A protein surface crowded with charged side chains poses a chemical problem for any binder. Salt bridges there must compete with water, while nonpolar contact has to be found on exposed backbone, the stems of long side chains and a few hydrophobic residues. The site studied here, on a bacterial PPC domain-containing protein, is such a surface, and the binder is a nanobody, numbered sequentially along its chain. Structures and binding changes all come from computational prediction, with nothing measured at the bench.

Target: MKYFVLGSTYVVRLDAGEKIIETLKALCERDGIGGGYFHGLGAVGEAEIGRFDPESNDYAWARLVGAYEIVSLYGNITVADGKPFIHAHIALGDNTFAVRGGHLKEAAVSVTCEVTLTRFRDEIARTKDGANGLWKLALDSGGD

Starting nanobody: EVQLVESGGGLVQAGGSLRLSCVASGIDVELDTMAWYRQPPGNERDWVATIRKKHTFYADSVKGRFTVSRDNAKNTLYLQMNSLEPEDTATYYCWDVDTRIWGQGTLVTVSS

The two are predicted to dock like this:
Amino acid sequence: MKYFVLGSTYVVRLDAGEKIIETLKALCERDGIGGGYFHGLGAVGEAEIGRFDPESNDYAWARLVGAYEIVSLYGNITVADGKPFIHAHIALGDNTFAVRGGHLKEAAVSVTCEVTLTRFRDEIARTKDGANGLWKLALDSGGD
Amino acid sequence: EVQLVESGGGLVQAGGSLRLSCVASGIDVELDTMAWYRQPPGNERDWVATIRKKHTFYADSVKGRFTVSRDNAKNTLYLQMNSLEPEDTATYYCWDVDTRIWGQGTLVTVSS
């Protein structure tokens, strides 16, 4: 991974073999990023995507292997249990130009992935929802 | 002008301890995200530890041995280094993530 910073914005290049979520989380720990958002584009050779199923209170996961274009990558960065928490969704185009997407658990870069990430000075907290076990934004007190 | 001045480096035997200090001016160590990096001889700078608010983060190679902390009244960042190994030999740098300013470094040498 290589990056440079313009004000509060990181311009990031992930290289072949790097995992998107793992690599961005390491950057967040190193630079103390507890609030932010990002978007990106590029190519992956594998990804794990999910859809939350409210009937089972769990994710249904699909593993994609092959050459995929990152049509859309969006996420935010918050703090859950004192650690950076990345919430991201991805849309992936295949060799027929059909698009599949969902909640992104992880993906491995095949060629390159270009990410623009804005770091907030302040952190945004999450709390665990007792009903479904999901980490949700803690906005009830305005972050006091 | 922002300045970061490290001190506390020196020669120590393996298994020993050192505490590094970084005195800051022109910024507030309580408000900024602060980090320690190290540069082993002939190598690139490696991340060691970061402190933001009350949250601390550590590189795997130093977890459980090193502790980052600060004294806001003295505007000073600390790195407590315990159970030192020869592989910890490096010049240690204070880094302010918000201003992107480095200190001048302090040399730590761990002899076997």

Each round makes substitutions in the template, the best nanobody so far, and is judged against it.

Round 1 combines T50->W and R100->I. In CDR2, T50 rests against target R30 and hydrogen-bonds to its backbone, while R100 in CDR3 touches target V5. This variant is predicted to bind far more weakly than the template. No reliable pose emerges. Tryptophan may be too bulky so near the target's helix, but either substitution could be responsible.

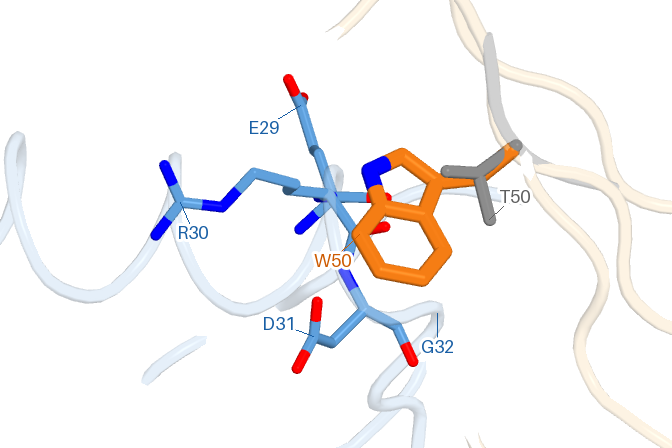
T50->W overlaid on the template's pose near target E29 to G32, with the old side chain gray, the new one orange and target residues blue. Only one of the repeated predictions is pictured each time, with dashes for its possible hydrogen bonds; a bond that most other predictions lack is treated as absent in the text.

Round 2 makes R52->L and D98->F. R52 in CDR2 contacts target G32, hydrogen-bonding to its backbone, and forms a salt bridge with target E123. D98 in CDR3 pairs with target R119 and R121. The predicted binding outlook is positive, and the variant becomes the template. L52 now lies against G32, and F98 against both arginines. Nearby, binder K53 gains a salt bridge to target D122 and H55 reaches target V79, while T33 trades its hydrogen bond to target R119 for contact with G32. Exposed salt bridges may be worth less here than nonpolar cover, although the two substitutions cannot be credited separately.

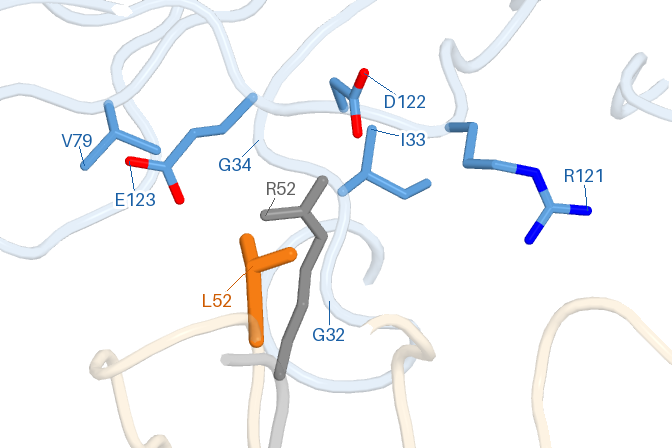
R52->L beside target G32, I33, G34 and E123.

Round 3 tries L52->P and F57->G, changing the CDR2 residues that cover target G32 and target E29 and P84, respectively. The prediction is a large loss of affinity, with no dependable placement of the nanobody. Glycine removes the whole ring and proline constrains the backbone, so both packing and loop shape may suffer.

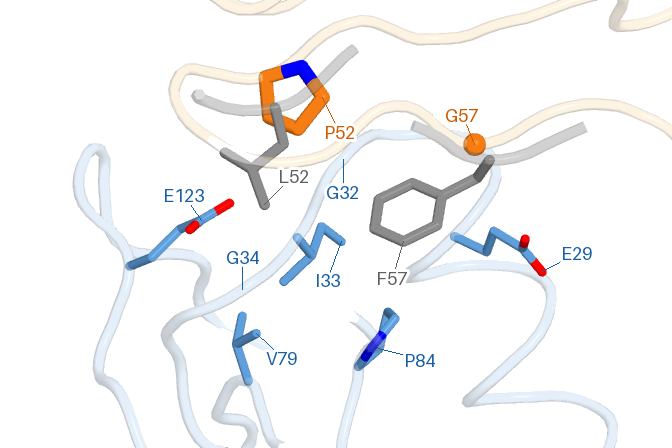
L52->P and F57->G near target E29, G32 and P84.

Round 4 revisits the same contacts with L52->H and F57->M. Modelled binding is much weaker than the template's, and the pose is uncertain. Methionine is hydrophobic but lacks a flat face to lay on P84, and histidine is more polar than leucine; either could matter.

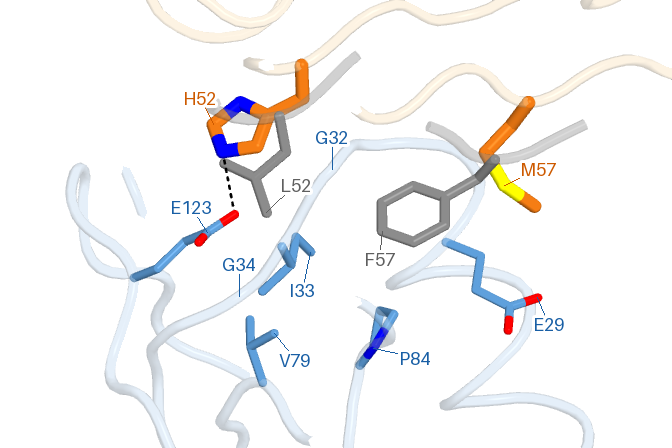
F57->M and L52->H near target E29, G32 and P84.

Round 5 pairs H55->R with F57->H. In CDR2, H55 touches target V79 and G82 and hydrogen-bonds to target E123, while F57 covers E29 and P84. The computed outlook is strongly negative. With no credible complex to inspect, one can only infer that more polar side chains may suit the V79 and P84 patch poorly.

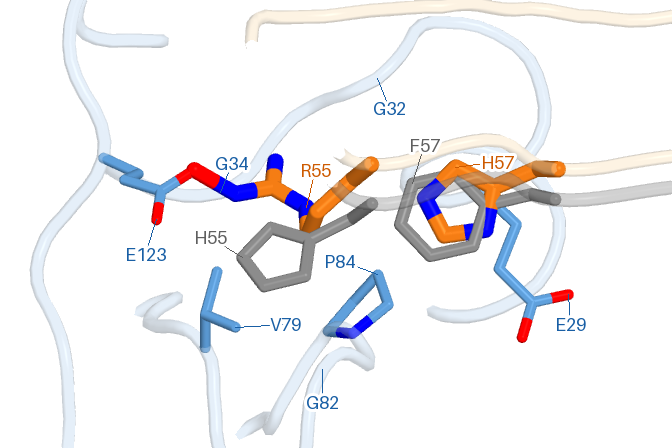
H55->R and F57->H near target V79, G82, P84 and E123.

Round 6 introduces L52->R, at the contact with target G32, and R100->P, at the contact with target V5. Predicted affinity falls sharply, and no convincing pose remains. Arginine at 52 was compatible with the starting complex, which casts suspicion on proline in CDR3 without proving it responsible.

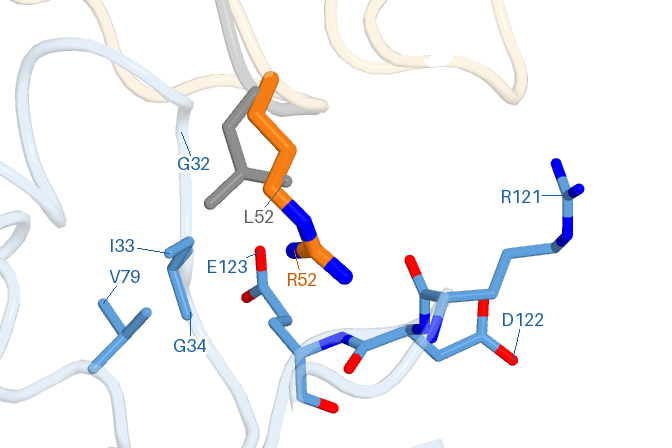
L52->R overlaid on the template's pose near target G32 and E123.

Round 7 makes T33->P and K53->G. T33 in CDR1 touches target G32, while K53 in CDR2 pairs with target D122 and leans on E123. This variant is predicted to bind far more strongly, and it becomes the template. P33 keeps the G32 contact, and G53 has no lasting partner. Binder T50 gains a hydrogen bond to the backbone of target E29, and W95 settles against target D31. Proline may stiffen CDR1 and glycine may let CDR2 relax, together seating the nanobody better on the helix.

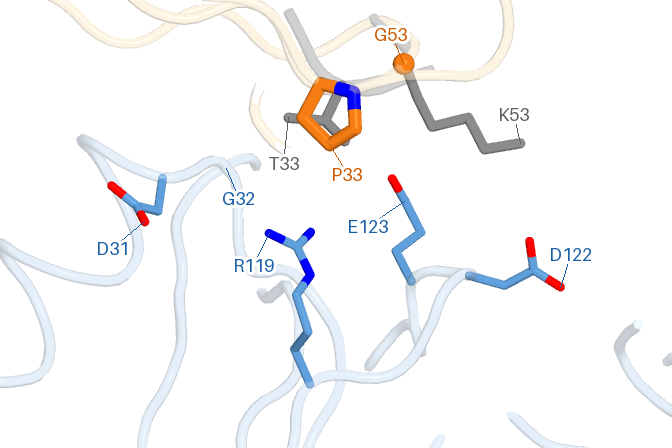
T33->P and K53->G near target D31, G32, D122 and E123.

Round 8 tests F57->H with R100->I. F57 covers target E29 and P84, and R100 now forms a salt bridge with target D31 as well as touching V5. The outlook for binding is predicted to be much poorer, and the model finds no secure pose. Isoleucine cannot pair with D31, and histidine offers P84 a smaller, more polar ring, so both are plausible causes.

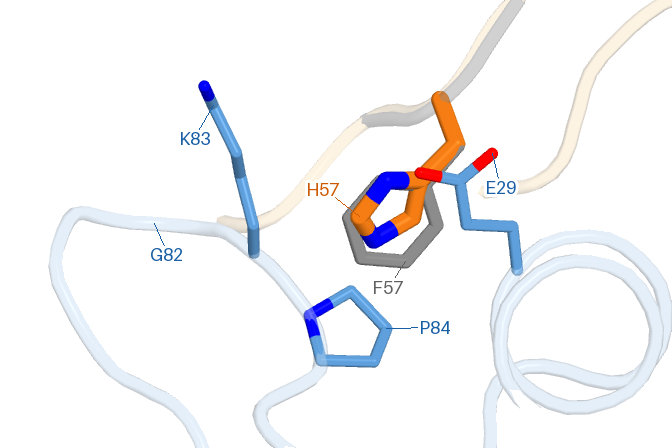
F57->H overlaid on the template's pose near target E29 and P84.

Round 9 combines P33->N, at target G32, with F98->H, at target R119 and R121. A large loss of affinity is predicted, without a trustworthy pose. Asparagine gives up proline's rigidity, and histidine is probably a poorer partner than phenylalanine for stacking with arginine.

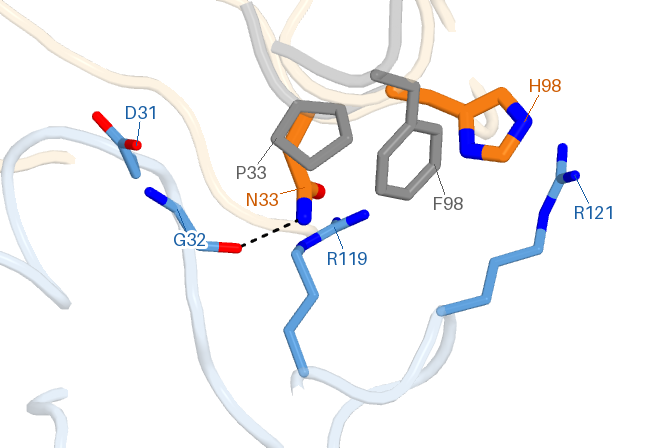
F98->H and P33->N near target G32, R119 and R121.

Round 10 makes P33->Y and F57->Y, where the old residues meet target G32 and target E29 and P84. Computed binding is far weaker than the template's, and the nanobody's position is unresolved. Position 57 gains only a hydroxyl, so crowding at 33 is the easier explanation, though it is not tested alone.

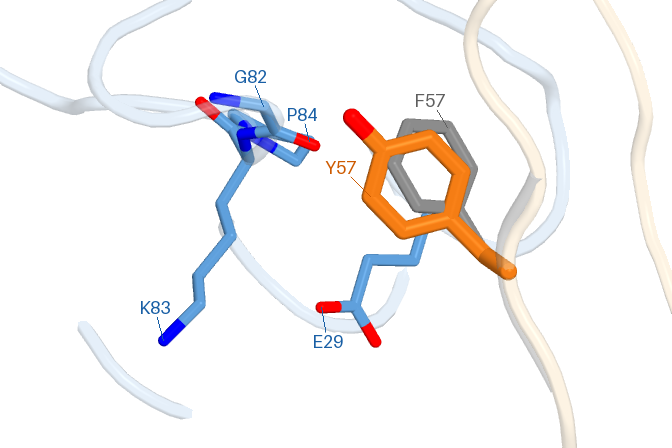
F57->Y overlaid on the template's pose near target E29 and P84.

Round 11 tries P33->T and L52->F, changing both residues that lie on target G32. The predicted outlook is strongly negative. T33 keeps that contact and hydrogen-bonds to target R119, and F52 spreads across target G32, G34 and E123. However, the T50 bond to target E29 and the W95 contact with target D31, both acquired in round 7, disappear. The new local contacts may come at the cost of the overall fit.

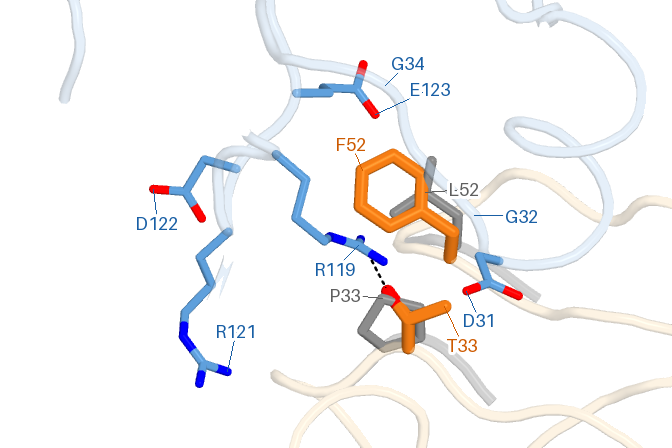
L52->F and P33->T near target G32, G34, R119 and E123.

Round 12 pairs G53->R with V97->T. G53 has no stable target contact, and V97 in CDR3 rests on target D31. Predicted affinity is essentially unchanged, so the template stays. R53 forms a salt bridge with target D122 and touches E123, while T97 hydrogen-bonds to target R119 and the backbone of D31. Binder W47 and T50 both lose hold of target E29. The gains may offset those losses, or the new polar bonds may do little more than replace bonds to water.

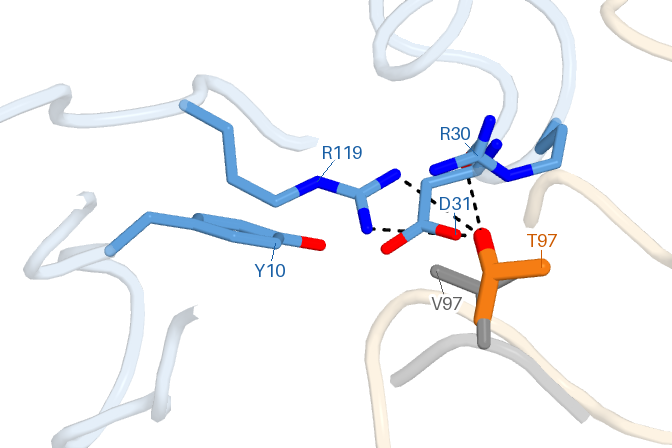
V97->T near target D31 and R119.

Round 13 introduces H55->R and F98->G. H55 touches target V79 and hydrogen-bonds to E123, and F98 lies on target R119 and R121. The variant's modelled binding is much weaker, with no well-defined pose. Glycine leaves nothing to cover the arginines, and a long cation at 55 may fit less well than a compact ring.

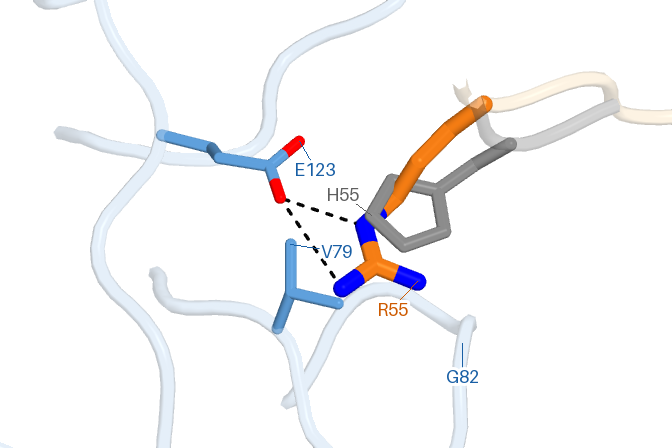
H55->R near target V79, G82 and E123.

Round 14 makes F98->H and R100->N in CDR3, where the old residues contact target R119 and R121, and target V5 and D31. The computed outlook is decidedly negative, and the docking is unreliable. Asparagine lacks arginine's reach and charge, which may compound poorer stacking at 98.

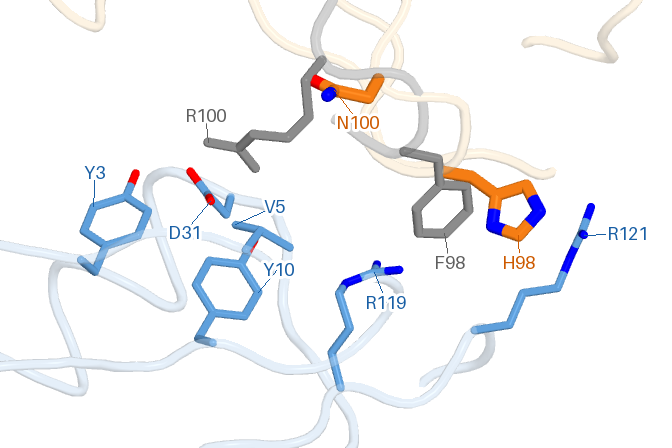
F98->H and R100->N near target V5, D31, R119 and R121.

Round 15 combines D32->I and L52->P. Binder D32 in CDR1 only grazes target R121, while L52 lies on target G32. The prediction is a steep drop in affinity. I32 finds no consistent partner. P52 still touches G32, and F57 now does too, but F98 loses target R121, R100 loses target V5, and binder K63 comes close to the like-charged target K83. These scattered changes suggest that the whole nanobody shifts unfavorably.

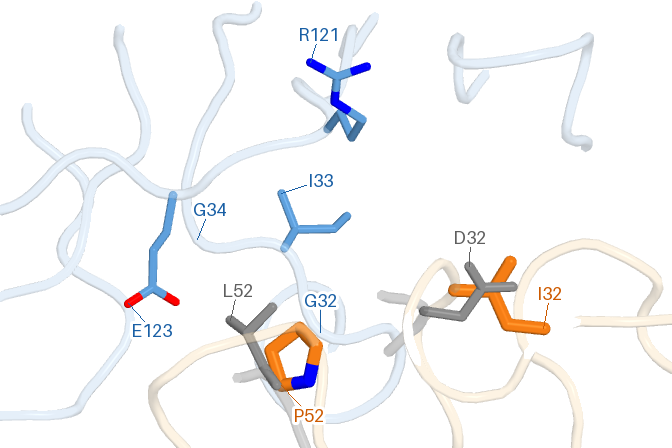
L52->P and D32->I near target G32 and R121.

Round 16 tests P33->R and L52->H, again at the two residues on target G32. Binding is predicted to be far weaker than the template's, and no pose is convincing. A long cation at 33 may be crowded, or repelled by target R119.

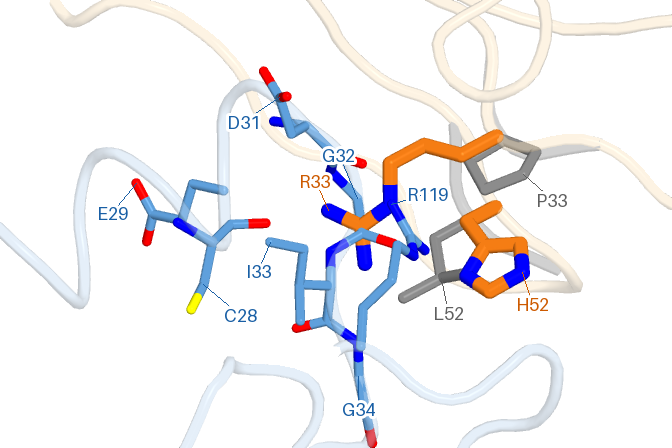
P33->R and L52->H overlaid on the template's pose near target D31, G32 and R119.

Round 17 pairs L52->H, at target G32, with W95->Y in CDR3, at target D31. The predicted outlook is negative, though less severely than in round 16. H52 hydrogen-bonds to the backbone of G32, but Y95 makes no sustained contact and T50 loses its bond to target E29. The new hydrogen bond apparently does not repay the lost packing.

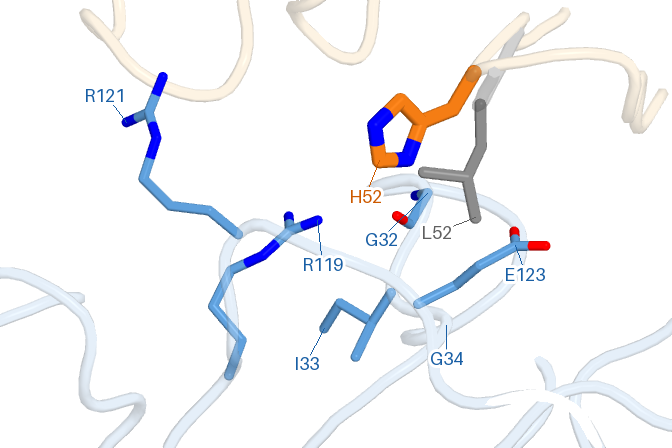
L52->H near target G32, I33 and G34.

The best design overall is the round 7 template, carrying T33->P, R52->L, K53->G and D98->F. It is predicted to bind far better than the starting nanobody, with a confidently modelled interface.

Final nanobody: EVQLVESGGGLVQAGGSLRLSCVASGIDVELDPMAWYRQPPGNERDWVATILGKHTFYADSVKGRFTVSRDNAKNTLYLQMNSLEPEDTATYYCWDVFTRIWGQGTLVTVSS

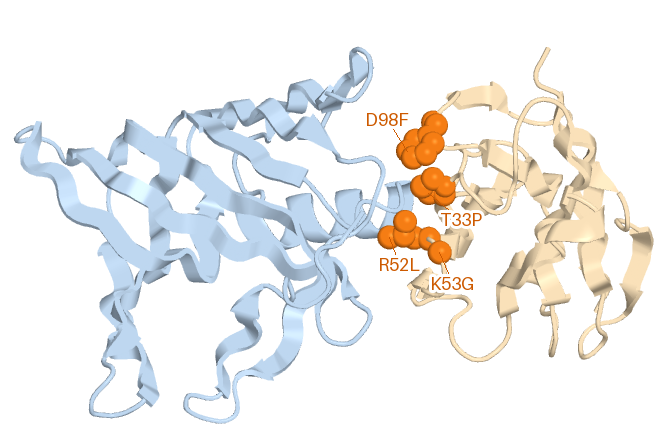
The final complex, with the target pale blue, the nanobody pale orange and the side chains that differ from the start as orange spheres.

For this target, the predictions favor close nonpolar packing supported by a few polar bonds. Target G32 is best covered by compact nonpolar side chains, here P33 and L52. The helix from E29 to D31 is held by binder W47, W95, V97 and the small, backbone-bonding T50. Phenylalanine is favored at 57, against target E29 and P84, and at 98, against target R119 and R121. H55 supplies a small polar ring between target V79 and E123, and R100 the length and charge to span V5 and D31. Position 53 appears to need no target contact.

The predictions disfavor bulk at 33 or 50, proline or histidine at 52, arginine at 55, and giving up F57, F98 or R100. Since substitutions always come in pairs, these preferences are inferred from recurring patterns or from chemistry, and none is isolated. Extra salt bridges and hydrogen bonds bring no predicted benefit in the variants that also lose contacts along the target's helix.